The target is a histidine kinase/HSP90-like ATPase domain-containing protein from a Clostridiales bacterium, possibly just one domain of it.

Target sequence: MKNRSEIRMPAGAGNILPLRLFFSGMATRAGLDVDDIEDVKAAVSEACVLLMAGAGGGELRITVESGDGLWAECAVEGYEEETFDADAAGMSRIILEALADEADFFDRDGKTERLSFKFRTRV

Starting antibody Fv: VH: QVQLQESGPGLVQPSQSLSITCTVSGFSLTRHSVHWVRQSPGKGLEWLGVIYFGELTFYNAAFISRLSISKDNSKSQVFFKMNSLQTNDTAIYFCVRITYDEDQKAYWGQGTLVTVSA VL: DVLMTQTPLSLPVSLGDQASISCRSSQTRRPKKIRLLLEWYLQKPGQSPKLLIYKASNRASGVPDRFSGSGSGTDFTLKISRVEAADLGVYYCFQMGSIPFTFGGGTKLEIK

Folding the sequences together gives this model.
């Protein structure tokens, strides 16, 4: 376990930009190149869209480990509403699976409540 | 069943703002997203932006300084507003719903022609 | 921005011919994100575009099996095994893997 950080914040669209900035710094620290850093920022955005599509509020919990590459786990807690944007969720899942070297999803009742992704350094 | 219909001004003068309303039926804006696309002779088809749940929006960077997308879920309406029009903004404007399930479908409105002319 | 380059711009055919339309993505890193969200549309005169193919190779509901899509890496192809009059119009590829989402320039399929 290299450098491990945790962030908690309200689940809201306004928090995507701060998270992108944070992950950009963590990805730089993990030794990812410029193109991979942009992919990490994109993955963070898609993870947020996917988790918030089913949350209808609540709290985002983000764990990041940087070292030999970057690993993240993202979850939403305190789900409150029956709203669910299936179009956003479907697209975001596909994009995240395509961007990351590894991506895993944990669904409850057809909605993703937790996910993880990993970006390796290039060999 | 699923339908989208654009309603716009037709003619706009340069430097003015464009407002288009997309009225949807057969689906809920709380569960589905709406994209905006335009088609012009000079640039073909251009994706302009999308609005998701909770008014989360993403815009094409070329338009982000003058484009705003919003919605009213209770009225089943999505609103497109673009400022500072120029003659090269003359195009047919579409609202579009695209699903991402196992049987992907795309639903396009008929489009509304907007002409920018002095 | 991901550039989608279509060739040819115009494709004259006789009815019953096979047609092949190419679309190339400028996204060389992680090209899977483009392939998984790569679509083909047909637009007939005076109509909105209609979805033919999604995920590069899956036919949309109601699309005849004479249409087939393929591709890997950055290169994608739409084939029509036996062109019919109803197939005439402009074909566009479209990627939704990277914002801004982008269309190809179009290929007009027309009778020679």

Every structure here is computed, and every statement about binding comes from a prediction of the interface, not from a measurement.

The first mutant is H:F53→R, in CDR-H2. (H: and L: mark the antibody's heavy and light chains, target residues have no prefix, and numbering is sequential along each chain.) The phenylalanine rests against M52, A53, D85 and A88, and a backbone hydrogen bond links it to D85. The mutant scores far below the starting design, which remains the working design. The model finds no reliable placement for this antibody, so there are no new contacts to read. An arginine might seem a good partner for D85, but the other neighbors are nonpolar, and burying a charge among them is probably costly.

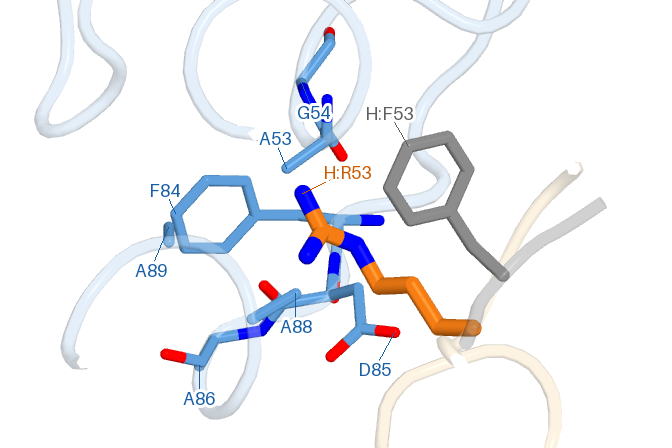
H:F53→R is laid onto the earlier design's pose near A53, F84, D85 and A88, with the old side chain gray, the new one orange and target residues blue. Throughout, dashed lines are the polar contacts of just the one model drawn; some don't hold up in repeat predictions, and the text doesn't count them.

H:F53→H puts a smaller, polar ring against the same patch of M52, A53, D85 and A88. This swap is expected to hurt and is dropped. Histidine keeps the backbone bond, adds another hydrogen bond to D85 and still touches A53, but lets go of M52 and A88. Contacts also shift elsewhere, with H:H35 reaching M91 and L:L36 leaving I94. The added bond apparently does not repay the lost hydrophobic packing.

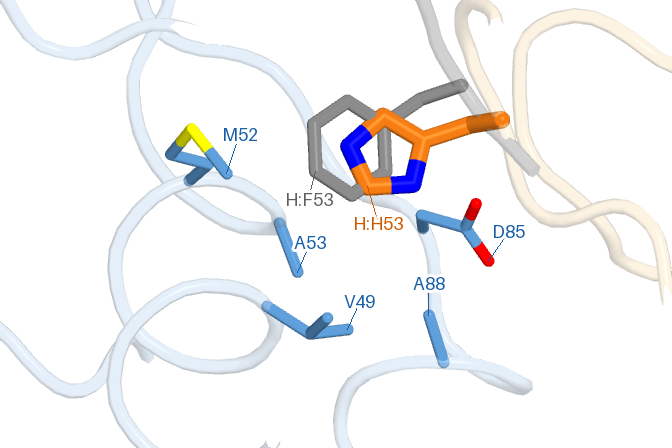
H:F53→H is shown with target residues V49, M52, A53, D85 and A88.

In CDR-L1, L:K33→I replaces a lysine that lies against L99. The mutant ranks about level with the working design and is not kept. Isoleucine touches both A98 and L99, while the neighboring L:K32 gives up A98. That contact merely passes from one residue to another, which may be why little changes, and the lysine's charge seems dispensable.

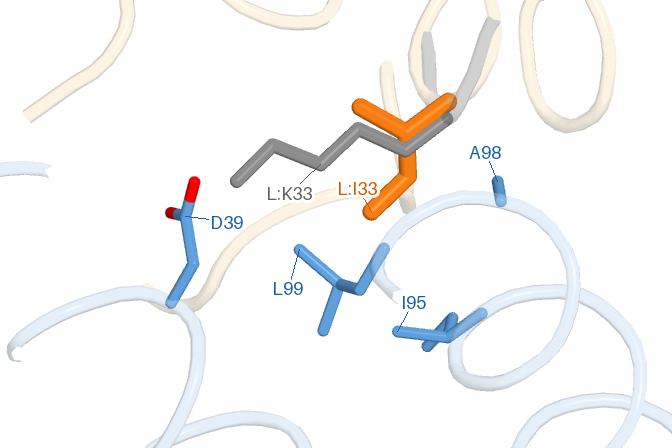
L:K33→I is shown with target residues D39, I95, A98 and L99.

H:S33→K lengthens a small CDR-H1 residue that forms a backbone hydrogen bond with D87. By the model, this mutant is far less likely to bind, and it is discarded. No dependable complex emerges. A plausible reading is that a backbone bond holds the loop close to the target and leaves no room for lysine, however attractive the nearby acidic groups may look.

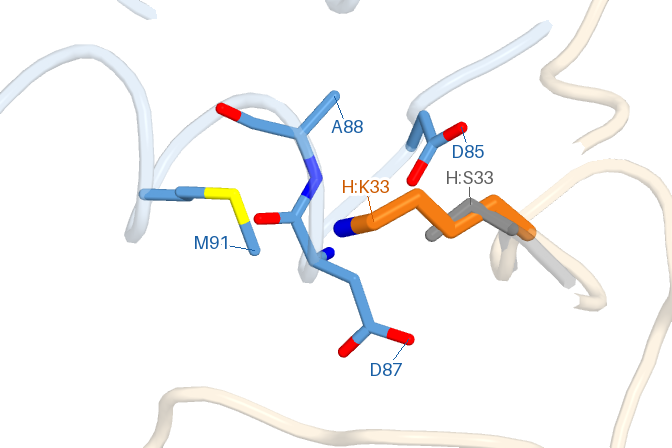
H:S33→K is shown with target residues D85, D87, A88 and M91.

L:K55→I alters a CDR-L2 lysine that only grazes I94. It ranks far worse, so the working design stands. The model cannot settle on a bound arrangement, and the loss of so faint a contact does not explain why. Perhaps the lysine supports neighboring loops, or a β-branched side chain fits poorly in its place.

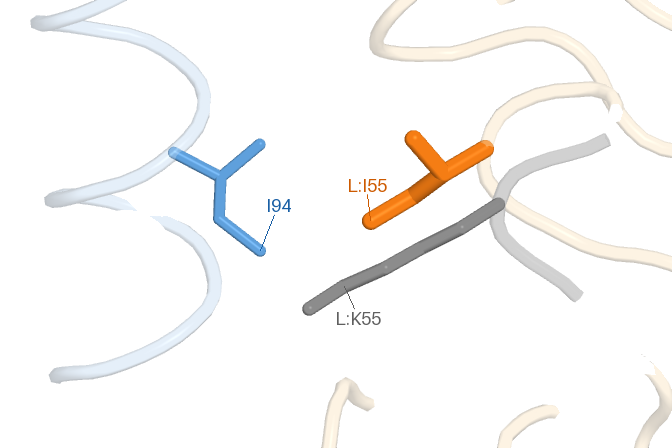
L:K55→I is shown with target residue I94.

H:F58→Y adds a hydroxyl to a CDR-H2 ring that sits against V49. The swap is computed to be strongly unfavorable and is left behind. Tyrosine leaves V49, lies against S45 and hydrogen-bonds to E46. Across the interface, L:R29 loses its salt bridge to D35, and other CDR-L1 contacts rearrange around E97, A98 and L99. Satisfying the hydroxyl may pull the antibody out of its preferred seat, so a new hydrogen bond need not be a net gain.

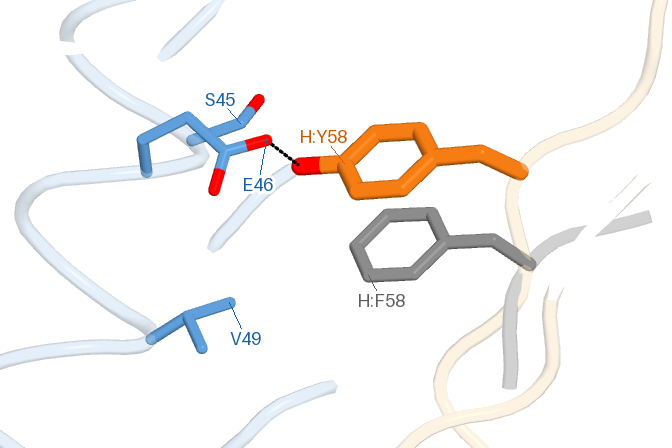
H:F58→Y is shown with target residues S45, E46 and V49.

L:I34→L exchanges one isomer for another at a CDR-L1 position with no persistent target contact. The mutant scores above the working design and takes its place. Leucine makes no lasting contact either, but others change. H:S33 gains a hydrogen bond to D85, H:H35 meets M91 and H:Y100 meets D87, while L:K32, L:K33 and L:L36 lose their contacts with A98, L99 and I94, respectively. The effect is presumably indirect, with a reshaped light-chain loop letting the heavy chain settle more closely.

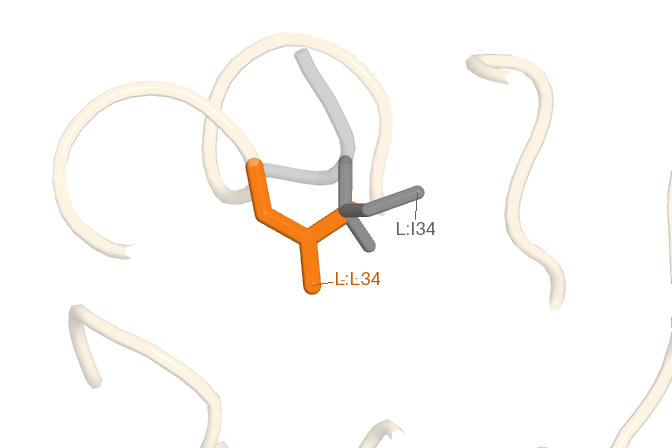
L:I34→L is shown with the old binder laid onto the new pose and no target residue near enough to draw.

H:F53→H is now tried with L:L34 in place. Here the phenylalanine covers V49 as well as M52, A53, D85 and A88, and retains its backbone bond to D85. The mutant ranks worse, and phenylalanine stays. Histidine holds on to D85 and hydrogen-bonds to T83, but abandons all those nonpolar neighbors. Together with the arginine and the earlier histidine, this suggests that the site rewards hydrophobic coverage over polar partnerships.

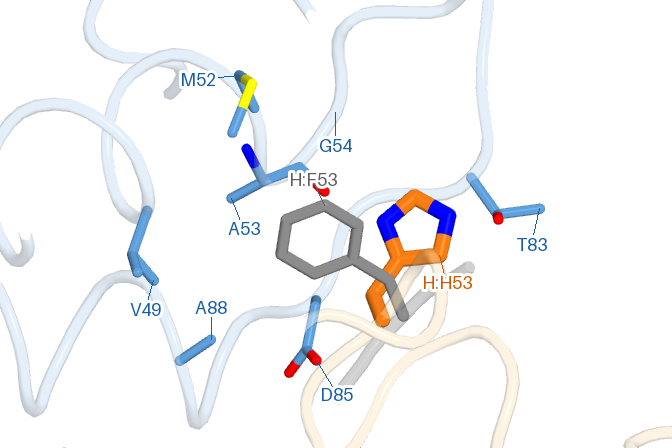
H:F53→H is shown with target residues V49, M52, A53, T83, D85 and A88.

H:R31→N shortens a CDR-H1 residue that leans on F84 and shares a backbone-to-backbone hydrogen bond with A86. The swap is expected to help, and it joins L:L34 in the working design. Asparagine preserves the A86 bond and replaces the packing on F84 with a hydrogen bond to that residue's backbone. A short amide probably suits this exposed stretch of target backbone better than a long, flexible arginine that had no salt bridge there.

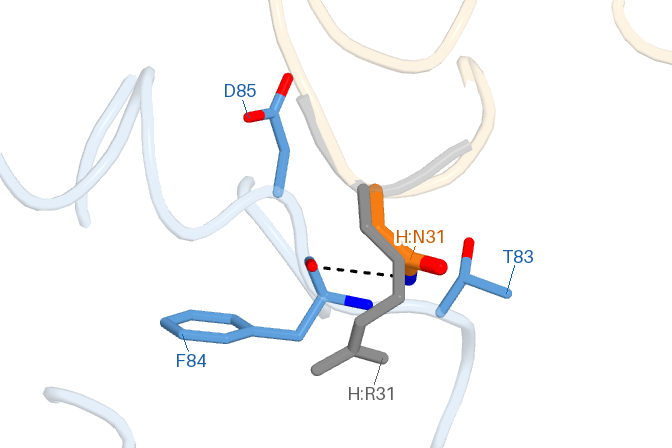
H:R31→N is shown with target residues T83, F84 and D85.

H:Y52→I removes a CDR-H2 ring that touches V49 and A88. The predicted outcome is essentially unchanged, and tyrosine is retained. Isoleucine keeps A88 but no longer reaches V49, and H:H35 slips off M91. The ring's hold on V49 seems to matter little, perhaps because other CDR-H2 rings also cover that residue.

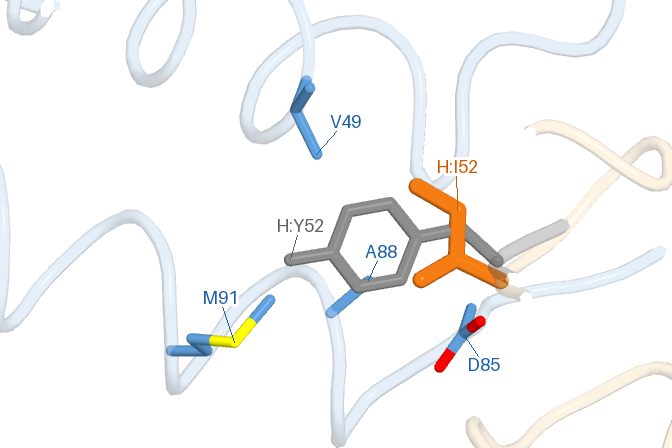
H:Y52→I is shown with target residues V49, D85, A88 and M91.

L:L36→Y enlarges a CDR-L1 leucine that now lies along E97 and A98. The mutant scores below the working design and is set aside. Tyrosine loses those contacts and only brushes I94, from which L:K55 and L:M96 both withdraw. H:L56 gains I16 and L:R30 gains a salt bridge to D39, evidently without making up the difference. The ring is probably too bulky to nestle against this helix as leucine does.

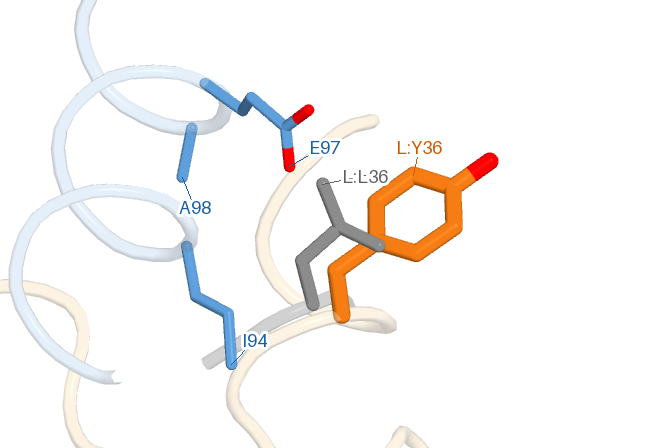
L:L36→Y is shown with target residues I94, E97 and A98.

In CDR-L3, L:M96→F replaces a methionine whose partner in the working design is I94. The swap is computed to be favorable and is carried forward with L:L34 and H:N31. Phenylalanine keeps I94 and extends to M91 and I95. These residues form a hydrophobic face on neighboring helical turns, which a broad, rigid ring likely covers better than a thin, flexible chain.

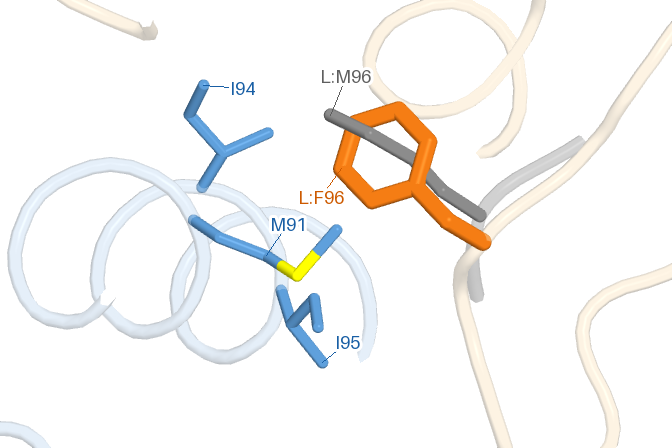
L:M96→F is shown with target residues M91, I94 and I95.

H:Y100→F takes the hydroxyl off a CDR-H3 ring that lies over G90, M91 and I94. The mutant scores on a par with the working design, which keeps its tyrosine. Phenylalanine holds the same contacts and also touches D87, while L:R29 picks up a salt bridge to D39. The ring appears to do the work here, with little contribution from the hydroxyl.

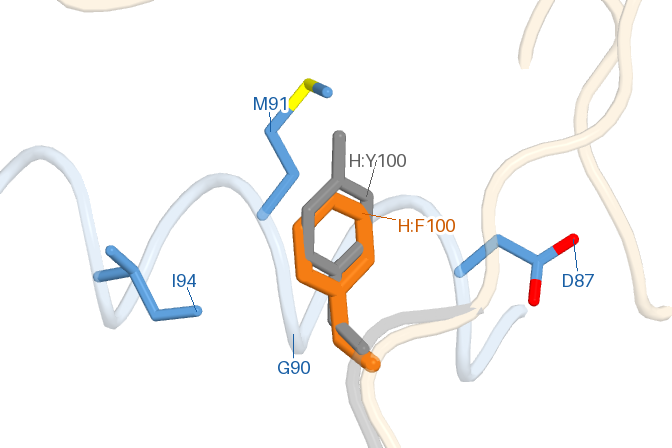
H:Y100→F is shown with target residues D87, G90, M91 and I94.

L:K33→Y revisits the CDR-L1 lysine, which at this stage touches A98 and hydrogen-bonds to the backbone of D101. By the model, the mutant is about as likely to bind as before, and it is not adopted. Tyrosine trades those contacts for L99, while L:K32 bonds to the backbone of E97 and L:R29 pairs with D39. As with isoleucine, the loop seems able to make up in one place what it loses in another.

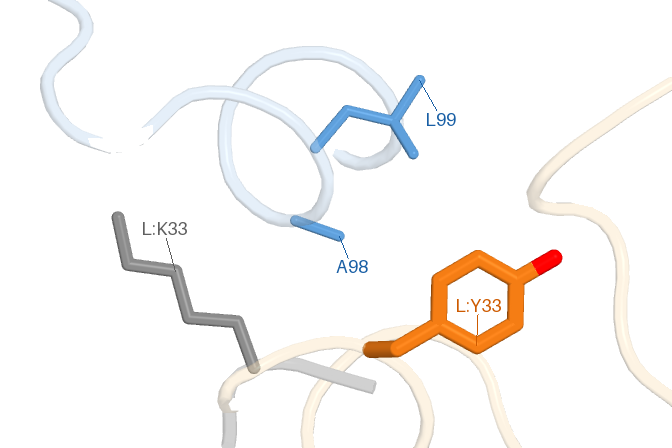
L:K33→Y is shown near A98 and L99, with the old binder laid onto the new pose.

H:Y52→L puts another aliphatic side chain in place of the tyrosine that meets V49 and A88. It ranks neither better nor worse, so the working design is unchanged. Like isoleucine, leucine touches only A88. Both results suggest that a medium-sized hydrophobic residue is enough here.

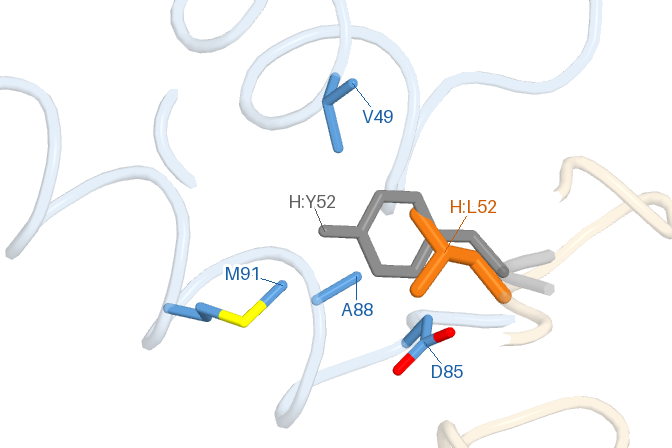
H:Y52→L is shown with target residues V49, D85, A88 and M91.

The best design overall carries H:R31→N/L:I34→L/L:M96→F. It ranks far better than the start, and its interface is predicted with confidence.

Final sequence: VH: QVQLQESGPGLVQPSQSLSITCTVSGFSLTNHSVHWVRQSPGKGLEWLGVIYFGELTFYNAAFISRLSISKDNSKSQVFFKMNSLQTNDTAIYFCVRITYDEDQKAYWGQGTLVTVSA VL: DVLMTQTPLSLPVSLGDQASISCRSSQTRRPKKLRLLLEWYLQKPGQSPKLLIYKASNRASGVPDRFSGSGSGTDFTLKISRVEAADLGVYYCFQFGSIPFTFGGGTKLEIK

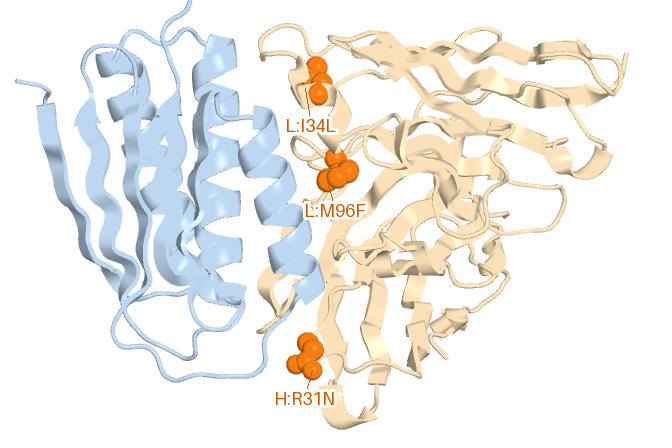
The whole final complex is shown with the target pale blue, the binder pale orange and the side chains that differ from the start as orange spheres.

The predictions favor a binder that covers two hydrophobic patches on this target and grips the polar segment from T83 to D87. On the patch formed by V49, M52, A53 and A88, they favor phenylalanine at H:53 and H:58, while H:52 accepts tyrosine, isoleucine or leucine. On the helical face from G90 to A98, they favor phenylalanine at L:96, either tyrosine or phenylalanine at H:100, and leucine at L:36. L:L37 and L:F101 add further nonpolar cover, though neither was varied.

Along the polar segment, the model prefers short hydrogen-bonding residues, with asparagine at H:31 and serine at H:33. H:H32 and H:R97 also hold D87, and L:R29 and L:R30 meet the acidic D33, D35 and D39, but these pairings were not tested by swaps. L:33 is tolerant, whereas lysine at L:55 and leucine at L:34 are favored despite little or no direct contact.

The changes predicted to hurt are a polar or charged side chain at H:53, a hydroxyl on the H:58 ring, a long lysine at H:33, a bulky ring at L:36 and isoleucine at L:55. On the hydrophobic patches especially, the predictions argue against giving up snug packing for an extra hydrogen bond.